Nanobody design against Helicobacter purine nucleoside phosphorylase

The target was purine nucleoside phosphorylase from an unclassified Helicobacter.

Target sequence: MFKNSKDLKLFKNECVDFTVSDASLDTSSEEERESVLKLFGDRKLYSLKQVHGDKILDTKDMKKDEVYEADGIYSSDPKVVSLIRMADCSGVLLYAKDIKAYTVVHAGRVGALKGIVSKAINLLVAKGAKKEALLAYITPHIRWCNYEVGSEIYEKASEFCKVINSKFYFDLEACIRKQLEVLEANHIYYEQADTFSSENLFSYRRDKTTKRFGIFCAIRS

Starting nanobody: QVQLVESGGGLVQPGGSLRLSCAASGFTVSDRGMYWVRQAPGKGPEWLSHMNSSGSFIKYTDSVKGRFTISRDNAKNTLYLQMNSLKPDDTAVYYCVADDLYNDDDDYWGQGTQVTVSS

Structure prediction before any mutation:
Amino acid sequence: MFKNSKDLKLFKNECVDFTVSDASLDTSSEEERESVLKLFGDRKLYSLKQVHGDKILDTKDMKKDEVYEADGIYSSDPKVVSLIRMADCSGVLLYAKDIKAYTVVHAGRVGALKGIVSKAINLLVAKGAKKEALLAYITPHIRWCNYEVGSEIYEKASEFCKVINSKFYFDLEACIRKQLEVLEANHIYYEQADTFSSENLFSYRRDKTTKRFGIFCAIRS
Amino acid sequence: QVQLVESGGGLVQPGGSLRLSCAASGFTVSDRGMYWVRQAPGKGPEWLSHMNSSGSFIKYTDSVKGRFTISRDNAKNTLYLQMNSLKPDDTAVYYCVADDLYNDDDDYWGQGTQVTVSS
Repeated sequence: MFKNSKDLKLFKNECVDFTVSDASLDTSSEEERESVLKLFGDRKLYSLKQVHGDKILDTKDMKKDEVYEADGIYSSDPKVVSLIRMADCSGVLLYAKDIKAYTVVHAGRVGALKGIVSKAINLLVAKGAKKEALLAYITPHIRWCNYEVGSEIYEKASEFCKVINSKFYFDLEACIRKQLEVLEANHIYYEQADTFSSENLFSYRRDKTTKRFGIFCAIRS
Repeated sequence: QVQLVESGGGLVQPGGSLRLSCAASGFTVSDRGMYWVRQAPGKGPEWLSHMNSSGSFIKYTDSVKGRFTISRDNAKNTLYLQMNSLKPDDTAVYYCVADDLYNDDDDYWGQGTQVTVSS
């Protein structure tokens, strides 16, 4: 395990539980992820076919025997555990303590540029949350110094790029931070680990692996 | 247009060595992350080694670490894989791959070169 919500001051007394896995298991494998799911009891797992979009689904609208193409999950149901999988893209958990609900989203370059994090905030507000009651956790992701992109990306998203020696680097975290500016700064926890340089985390850019680590999220009572 | 052409494959005895070459055209080899990948008969691709664009990061999968060495010659625009202590299990088609900096799903692949390790 890379992280548990119980080890974080920001989350340890809140009615949200989350676990971030590491490279010891592939969360894309139903068999391998069972050891993490045991930590969540008999809750029903919700996961997605992630497509780097900006679509967020409410678990109440999802059927257990269907595959959904989306990049975010909203839930307030304590009988649910939600999974977002990553290898360089970030998971972003937003917990609304005033309504006891969360969104957890897959924020890669494309989804973050489409504003999926802002969309997740707006969804929680539409459900009745106040922005002041939002807490955020940002999973490990690829850091800008290891995320080289082409000039076409720079031309479209230059405010989130760095230029060094005529090469362009995308700062995924900067894009996420921009969308989180509406939250209280001390309500946000950013993991500092770079998936590219952390051998205990999966990285697509490093290894071209199909394996994924994940964030598992649930509400208590 | 990006092209990658592998060469240097062939038949070699166990314990032998080969050096594979990957000639790049349509881009400069130091402008992209570069990889070596192999595919044995009836198996999926195995990603063996990665060199980032600056050359400051190099990684090998465990099955080849200590035996294989990735390198490049920027003046010749060529990537290399030095393969030592070859084993029958190294028999595969070897591909050179370049990152697509625009779309992560569209890496550029060479045609491959056959390596056969057999007595």

All structures and effects on binding were predicted computationally, and none was measured.

(1) Y35D, in the binder's CDR1, was predicted to be strongly deleterious. Y35 had hydrogen-bonded to the backbone of target R205 and lain against target K208, whereas the variant could not be placed reliably on the target. Aspartate might seem to suit these basic residues, but it was probably too short to replace the ring.

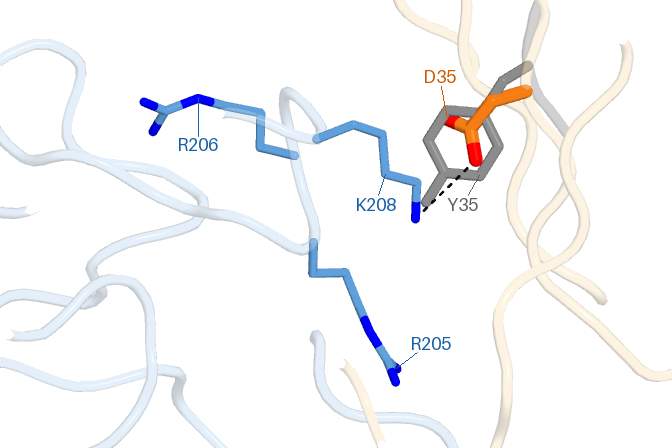
Y35D with target R205, R206 and K208, showing the old side chain in gray, the new one in orange and the target residues in blue. Dashes in these pictures mark polar contacts in a single prediction; a bond that most other predictions lack is treated as absent in the text.

(2) H50D in CDR2 was predicted to be highly deleterious. The histidine had rested on target F196 and R206 and hydrogen-bonded to the R206 backbone. No dependable binding mode emerged with aspartate, which suggests that a small carboxylate was a poor substitute beside the aromatic ring of F196.

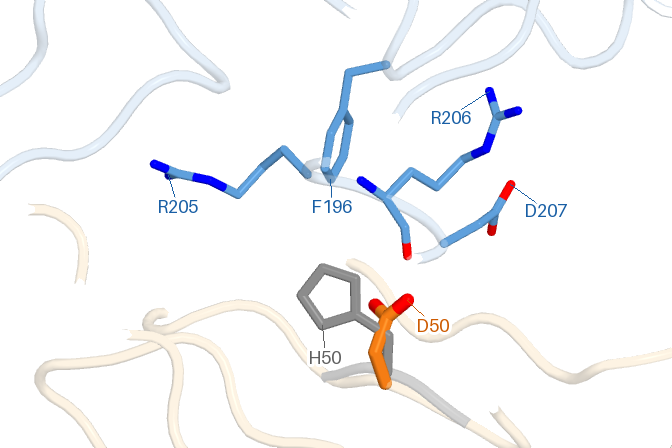
H50D overlaid on the incumbent's pose, with target F196, R205, R206 and D207.

(3) Together, K59D in CDR2 and D105Y in CDR3 were predicted to be beneficial, and this variant became the incumbent. K59 had formed a salt bridge with target D207 while touching the like-charged target R206; D59 made no lasting contact. Conversely, D105 had lacked a stable partner, while Y105 packed against target H52 and Y204. Among other shifts, binder D99 gained a salt bridge to target R205 and binder D31 lost one to target K167. The new aromatic packing was a plausible source of the gain, but neither mutation was tested alone.

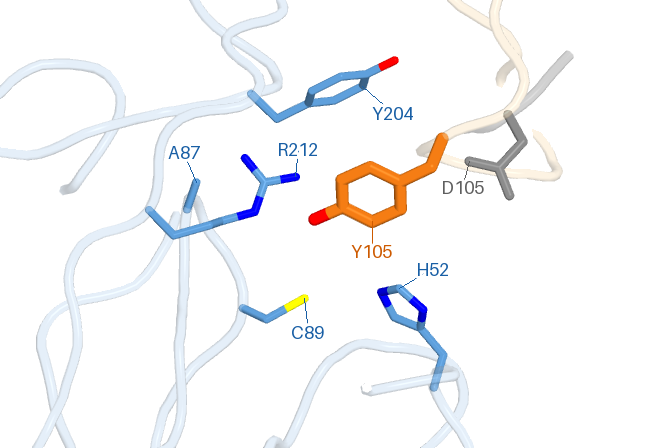
D105Y with target H52, A87, C89, Y204 and R212.

(4) D99E in CDR3 had a strongly deleterious predicted effect. D99 had formed salt bridges with both target R205 and K208, and the longer glutamate kept only the one to R205. Binder D107 also stopped packing against target Y204. In this background, preserving the charge was apparently not enough when the carboxylate moved.

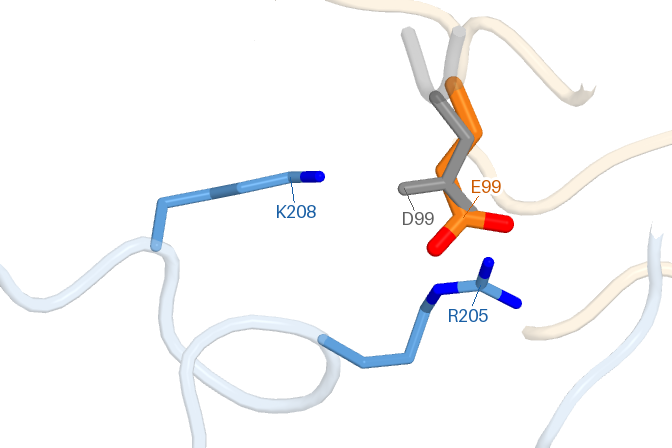
D99E with target R205 and K208.

(5) The CDR2 pair S53T and S54D was predicted to be severely deleterious. S53 had hydrogen-bonded to target E148 and sat against target K167, which S54 only grazed. The variant's placement was too uncertain to assign contacts. A branched side chain may have crowded position 53, or the added acid may have been repelled by E148, but the two effects could not be separated.

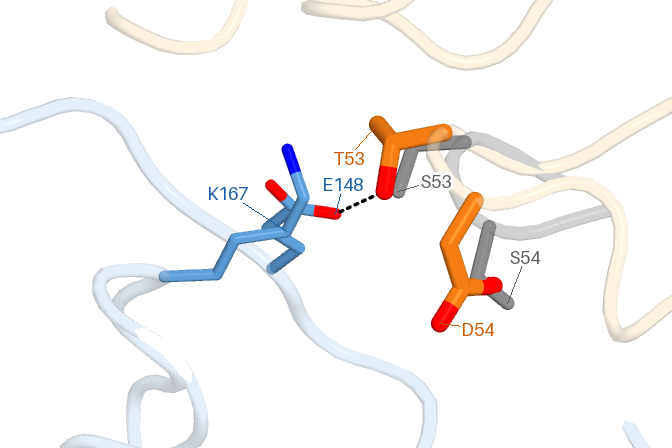
S53T and S54D with target E148 and K167.

(6) For D107Q in CDR3, the prediction was strongly deleterious. D107 had made a salt bridge to target K208 and a hydrogen bond to target Y204, packing against both. Glutamine can hydrogen-bond but carries no charge, and it gave no convincing complex, suggesting that the ion pair mattered.

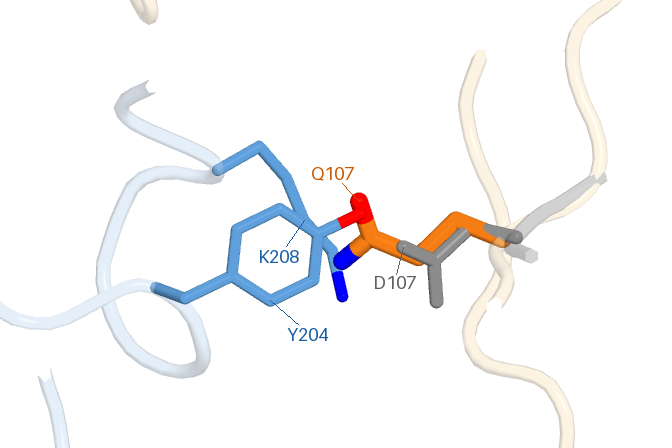
D107Q overlaid on the incumbent's pose, with target Y204 and K208.

(7) Y102N in CDR3 was predicted to be beneficial and was carried forward. Y102 had packed against target G150 and E152, with a hydrogen bond from its backbone to target R109. Asparagine kept the packing without that bond. Nearby, binder Y105 gained a hydrogen bond to target H52 but came away from target Y204, and binder L101 no longer packed against G150. A small polar residue may suit this stretch of the target, although the contacts did not clearly explain the gain.

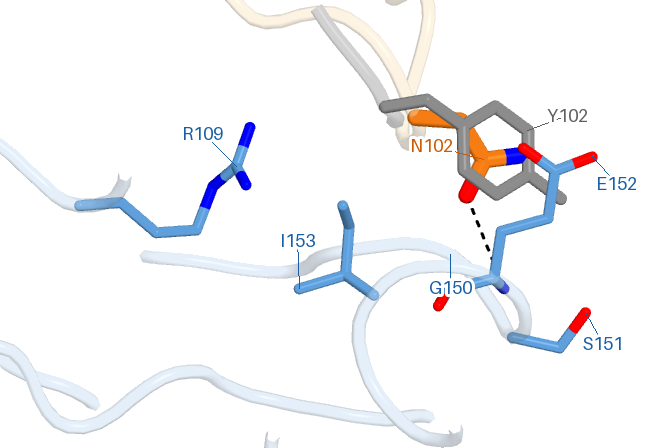
Y102N with target R109 and G150 to I153.

(8) Y105K was predicted to be highly deleterious. The tyrosine had both packed against and hydrogen-bonded to target H52, whereas lysine found no consistent partner. Other parts of CDR3 loosened too: L101 lost its backbone hydrogen bond with target G150, and N102 lost its packing against target E152. The ring may therefore have helped to seat the whole loop.

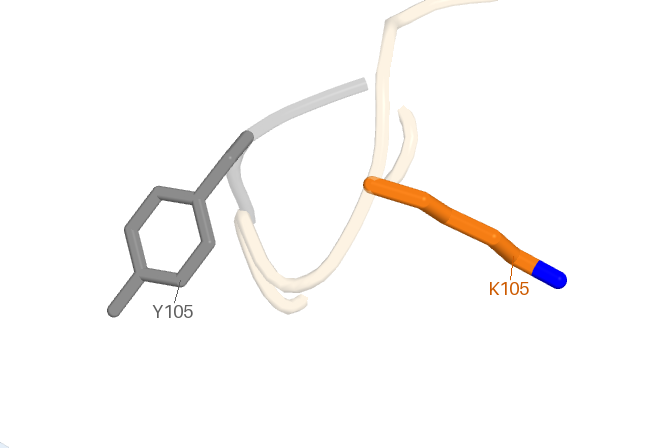
Y105K with the old binder overlaid on the new pose and no target residue close enough to draw.

(9) Combining Y35F with H50R was predicted to be strongly deleterious. F35 stayed against target K208 but lacked the hydroxyl that had bonded to the backbone of target R205. R50 kept the hydrogen bond to the backbone of target R206 and added a salt bridge to target D207. However, it gave up histidine's contact with target F196 and brought a positive charge close to R206. Binder D107 also lost its hydrogen bond to target Y204. This variant alone could not show which mutation was responsible.

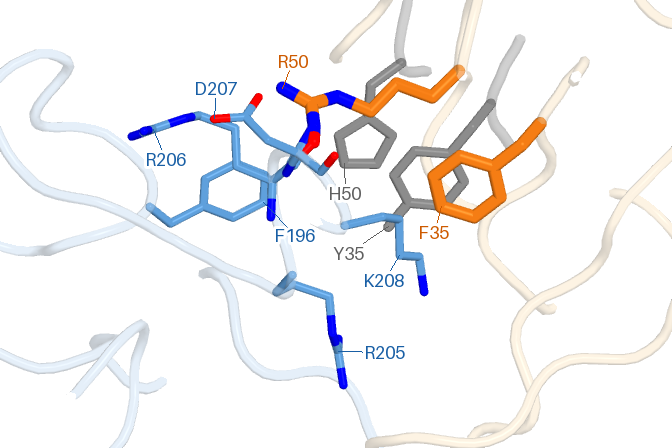
Y35F and H50R with target F196 and R205 to K208.

(10) D59K with D99E was predicted to be beneficial, giving a new incumbent. The restored K59 again formed a salt bridge with target D207 and lay along target R206, despite the like charge. Position 99 exchanged a salt bridge to target K208 for one to target R205. Binder F57 regained its contact with R206, framework W47 shifted from D207 to K208, and binder S53 gained a hydrogen bond to target K167. Since D99E alone had fared badly in variant 4, either K59 outweighed its cost or glutamate behaved differently alongside K59 and N102.

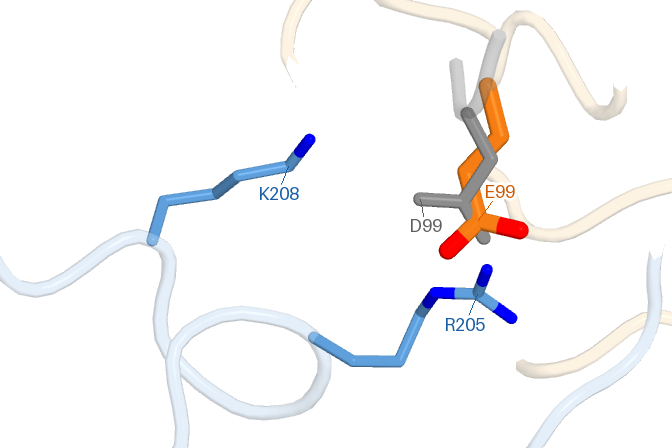
D99E with target residues R205 and K208.

(11) N102F was predicted to be severely deleterious. In the incumbent, N102 packed against target G150 and E152 and now also hydrogen-bonded to the backbone of target S151 and E152. Phenylalanine touched target E152 and I153, and its backbone bonded to target R109, but its side chain could not replace those hydrogen bonds. As in variant 7, the site seemed to prefer an amide to an aromatic ring.

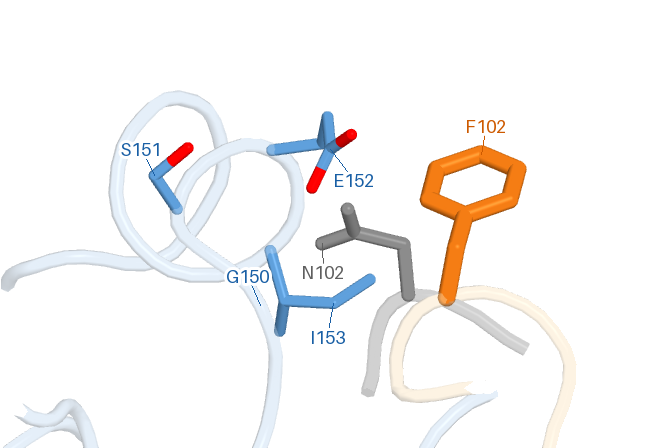
N102F with target G150, S151, E152 and I153.

(12) T28A in CDR1 was predicted to be neutral and was not retained. Neither threonine nor alanine made a persistent contact with the target, consistent with a position that contributed little to the interface.

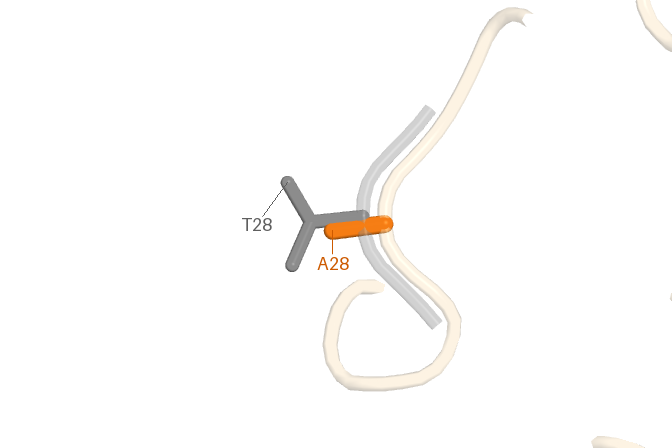
T28A, with no target residue close enough to draw.

(13) Y35I and Y105E together had a strongly deleterious predicted effect. I35 still touched target K208 but made no hydrogen bond to the backbone of target R205. E105 kept a hydrogen bond to target H52 while losing tyrosine's packing against H52 and target Y204. Binder H50 also came off target F196. Both mutations removed an aromatic ring, and either loss could have contributed.

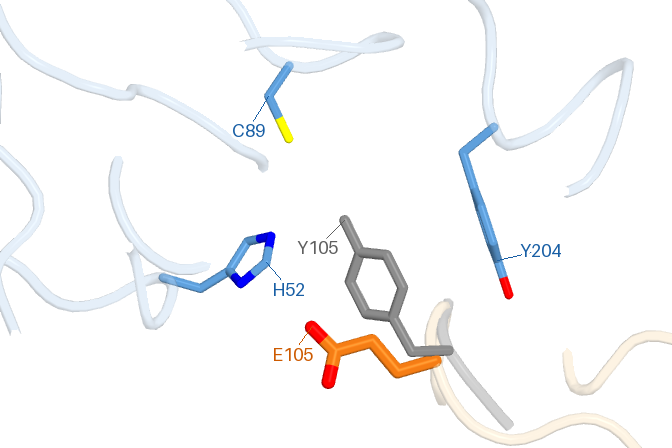
Y105E with target H52, C89 and Y204.

(14) Y35F on its own was predicted to be beneficial and joined the incumbent. The ring remained against target K208, and the only contact lost was the hydrogen bond to the backbone of target R205. That loss did not explain the gain, though the bond may not have repaid the cost of removing a hydroxyl from water. The result pointed to H50R as the likelier problem in variant 9, bearing in mind that the backgrounds differed at binder positions 59 and 99.

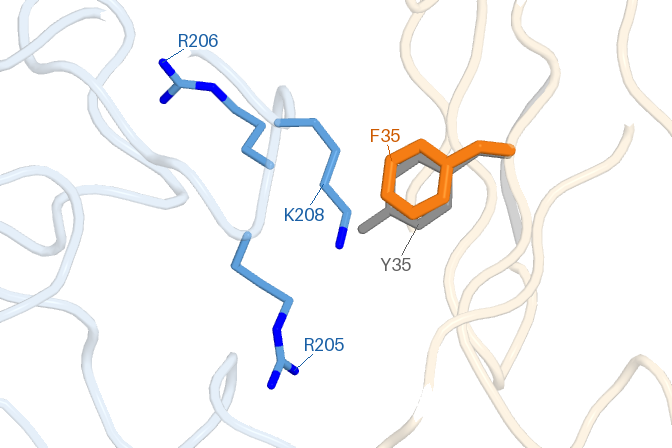
Y35F with target R205, R206 and K208.

(15) E99D with N102S was predicted to be deleterious. Shortening residue 99 moved its salt bridge from target R205 to target K208. Serine hydrogen-bonded to target E152 but lacked asparagine's packing and its two bonds to the backbone of target S151 and E152. Serine may have been too short to engage that stretch fully, although its effect was not isolated from that of E99D.

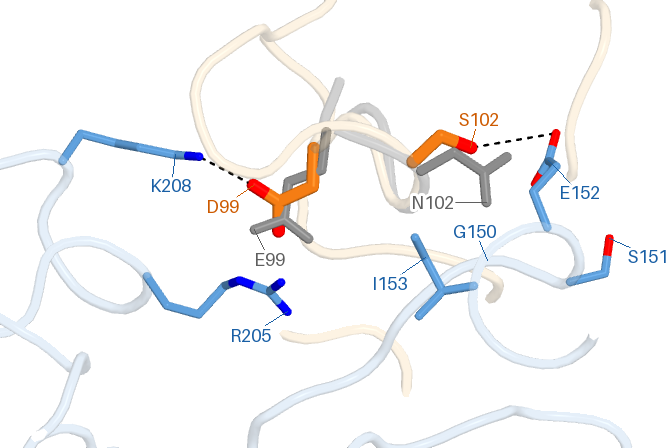
E99D and N102S with target G150 to I153, R205 and K208.

(16) The pair S53V and E99Y was predicted to be highly deleterious. Valine touched target E148 and K167 but could not make serine's hydrogen bonds to them. Y99 packed against E148 and target R205 and bonded to the R205 backbone, at the expense of the salt bridge. Binder S30 also lost its backbone hydrogen bond to K167. The added packing apparently did not compensate for the lost polar interactions on this charged surface, though the share of each mutation was unknown.

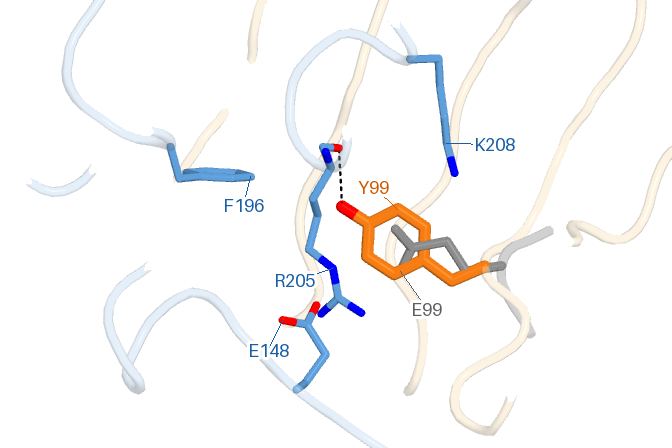
E99Y with target E148, F196, R205 and K208.

The best design overall was variant 14, which was predicted to be a large improvement on the starting nanobody. It carried Y35F, D99E, Y102N and D105Y, with position 59 returned to its original lysine.

Final sequence: QVQLVESGGGLVQPGGSLRLSCAASGFTVSDRGMFWVRQAPGKGPEWLSHMNSSGSFIKYTDSVKGRFTISRDNAKNTLYLQMNSLKPDDTAVYYCVAEDLNNDYDDYWGQGTQVTVSS

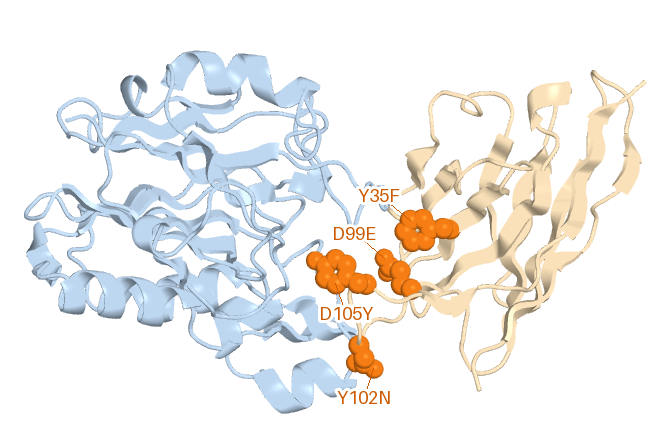
The final complex, with the target in pale blue, the binder in pale orange and the side chains that differ from the start as orange spheres.

The predictions favored a binder that met the target's largely basic Y204 to K208 loop with both rings and well-placed charges. Binder F35 and W47 lay against target K208, and binder H50 and F57 covered target F196 and R206. Binder E99 and D104 paired with target R205, binder D107 with target K208, and binder K59 with target D207. The choices at binder positions 59 and 99 appeared to depend on context and are best evaluated together.

Elsewhere, the predictions favored tyrosine at binder position 105, against target H52 and Y204, and small polar side chains at positions 53 and 102: serine for target E148 and K167, and asparagine for the backbone of target S151 and E152. The backbones of binder S30 and L101 added hydrogen bonds to target K167 and G150, respectively.

On the binder, the predictions argued against aspartate at 35 or 50, an aromatic ring at 102, lysine at 105 and loss of the charge at 107. Arginine at 50, branched residues at 35 or 53, aspartate at 54, tyrosine at 99, serine at 102 and glutamate at 105 also looked unfavorable, but each was seen only alongside a second mutation.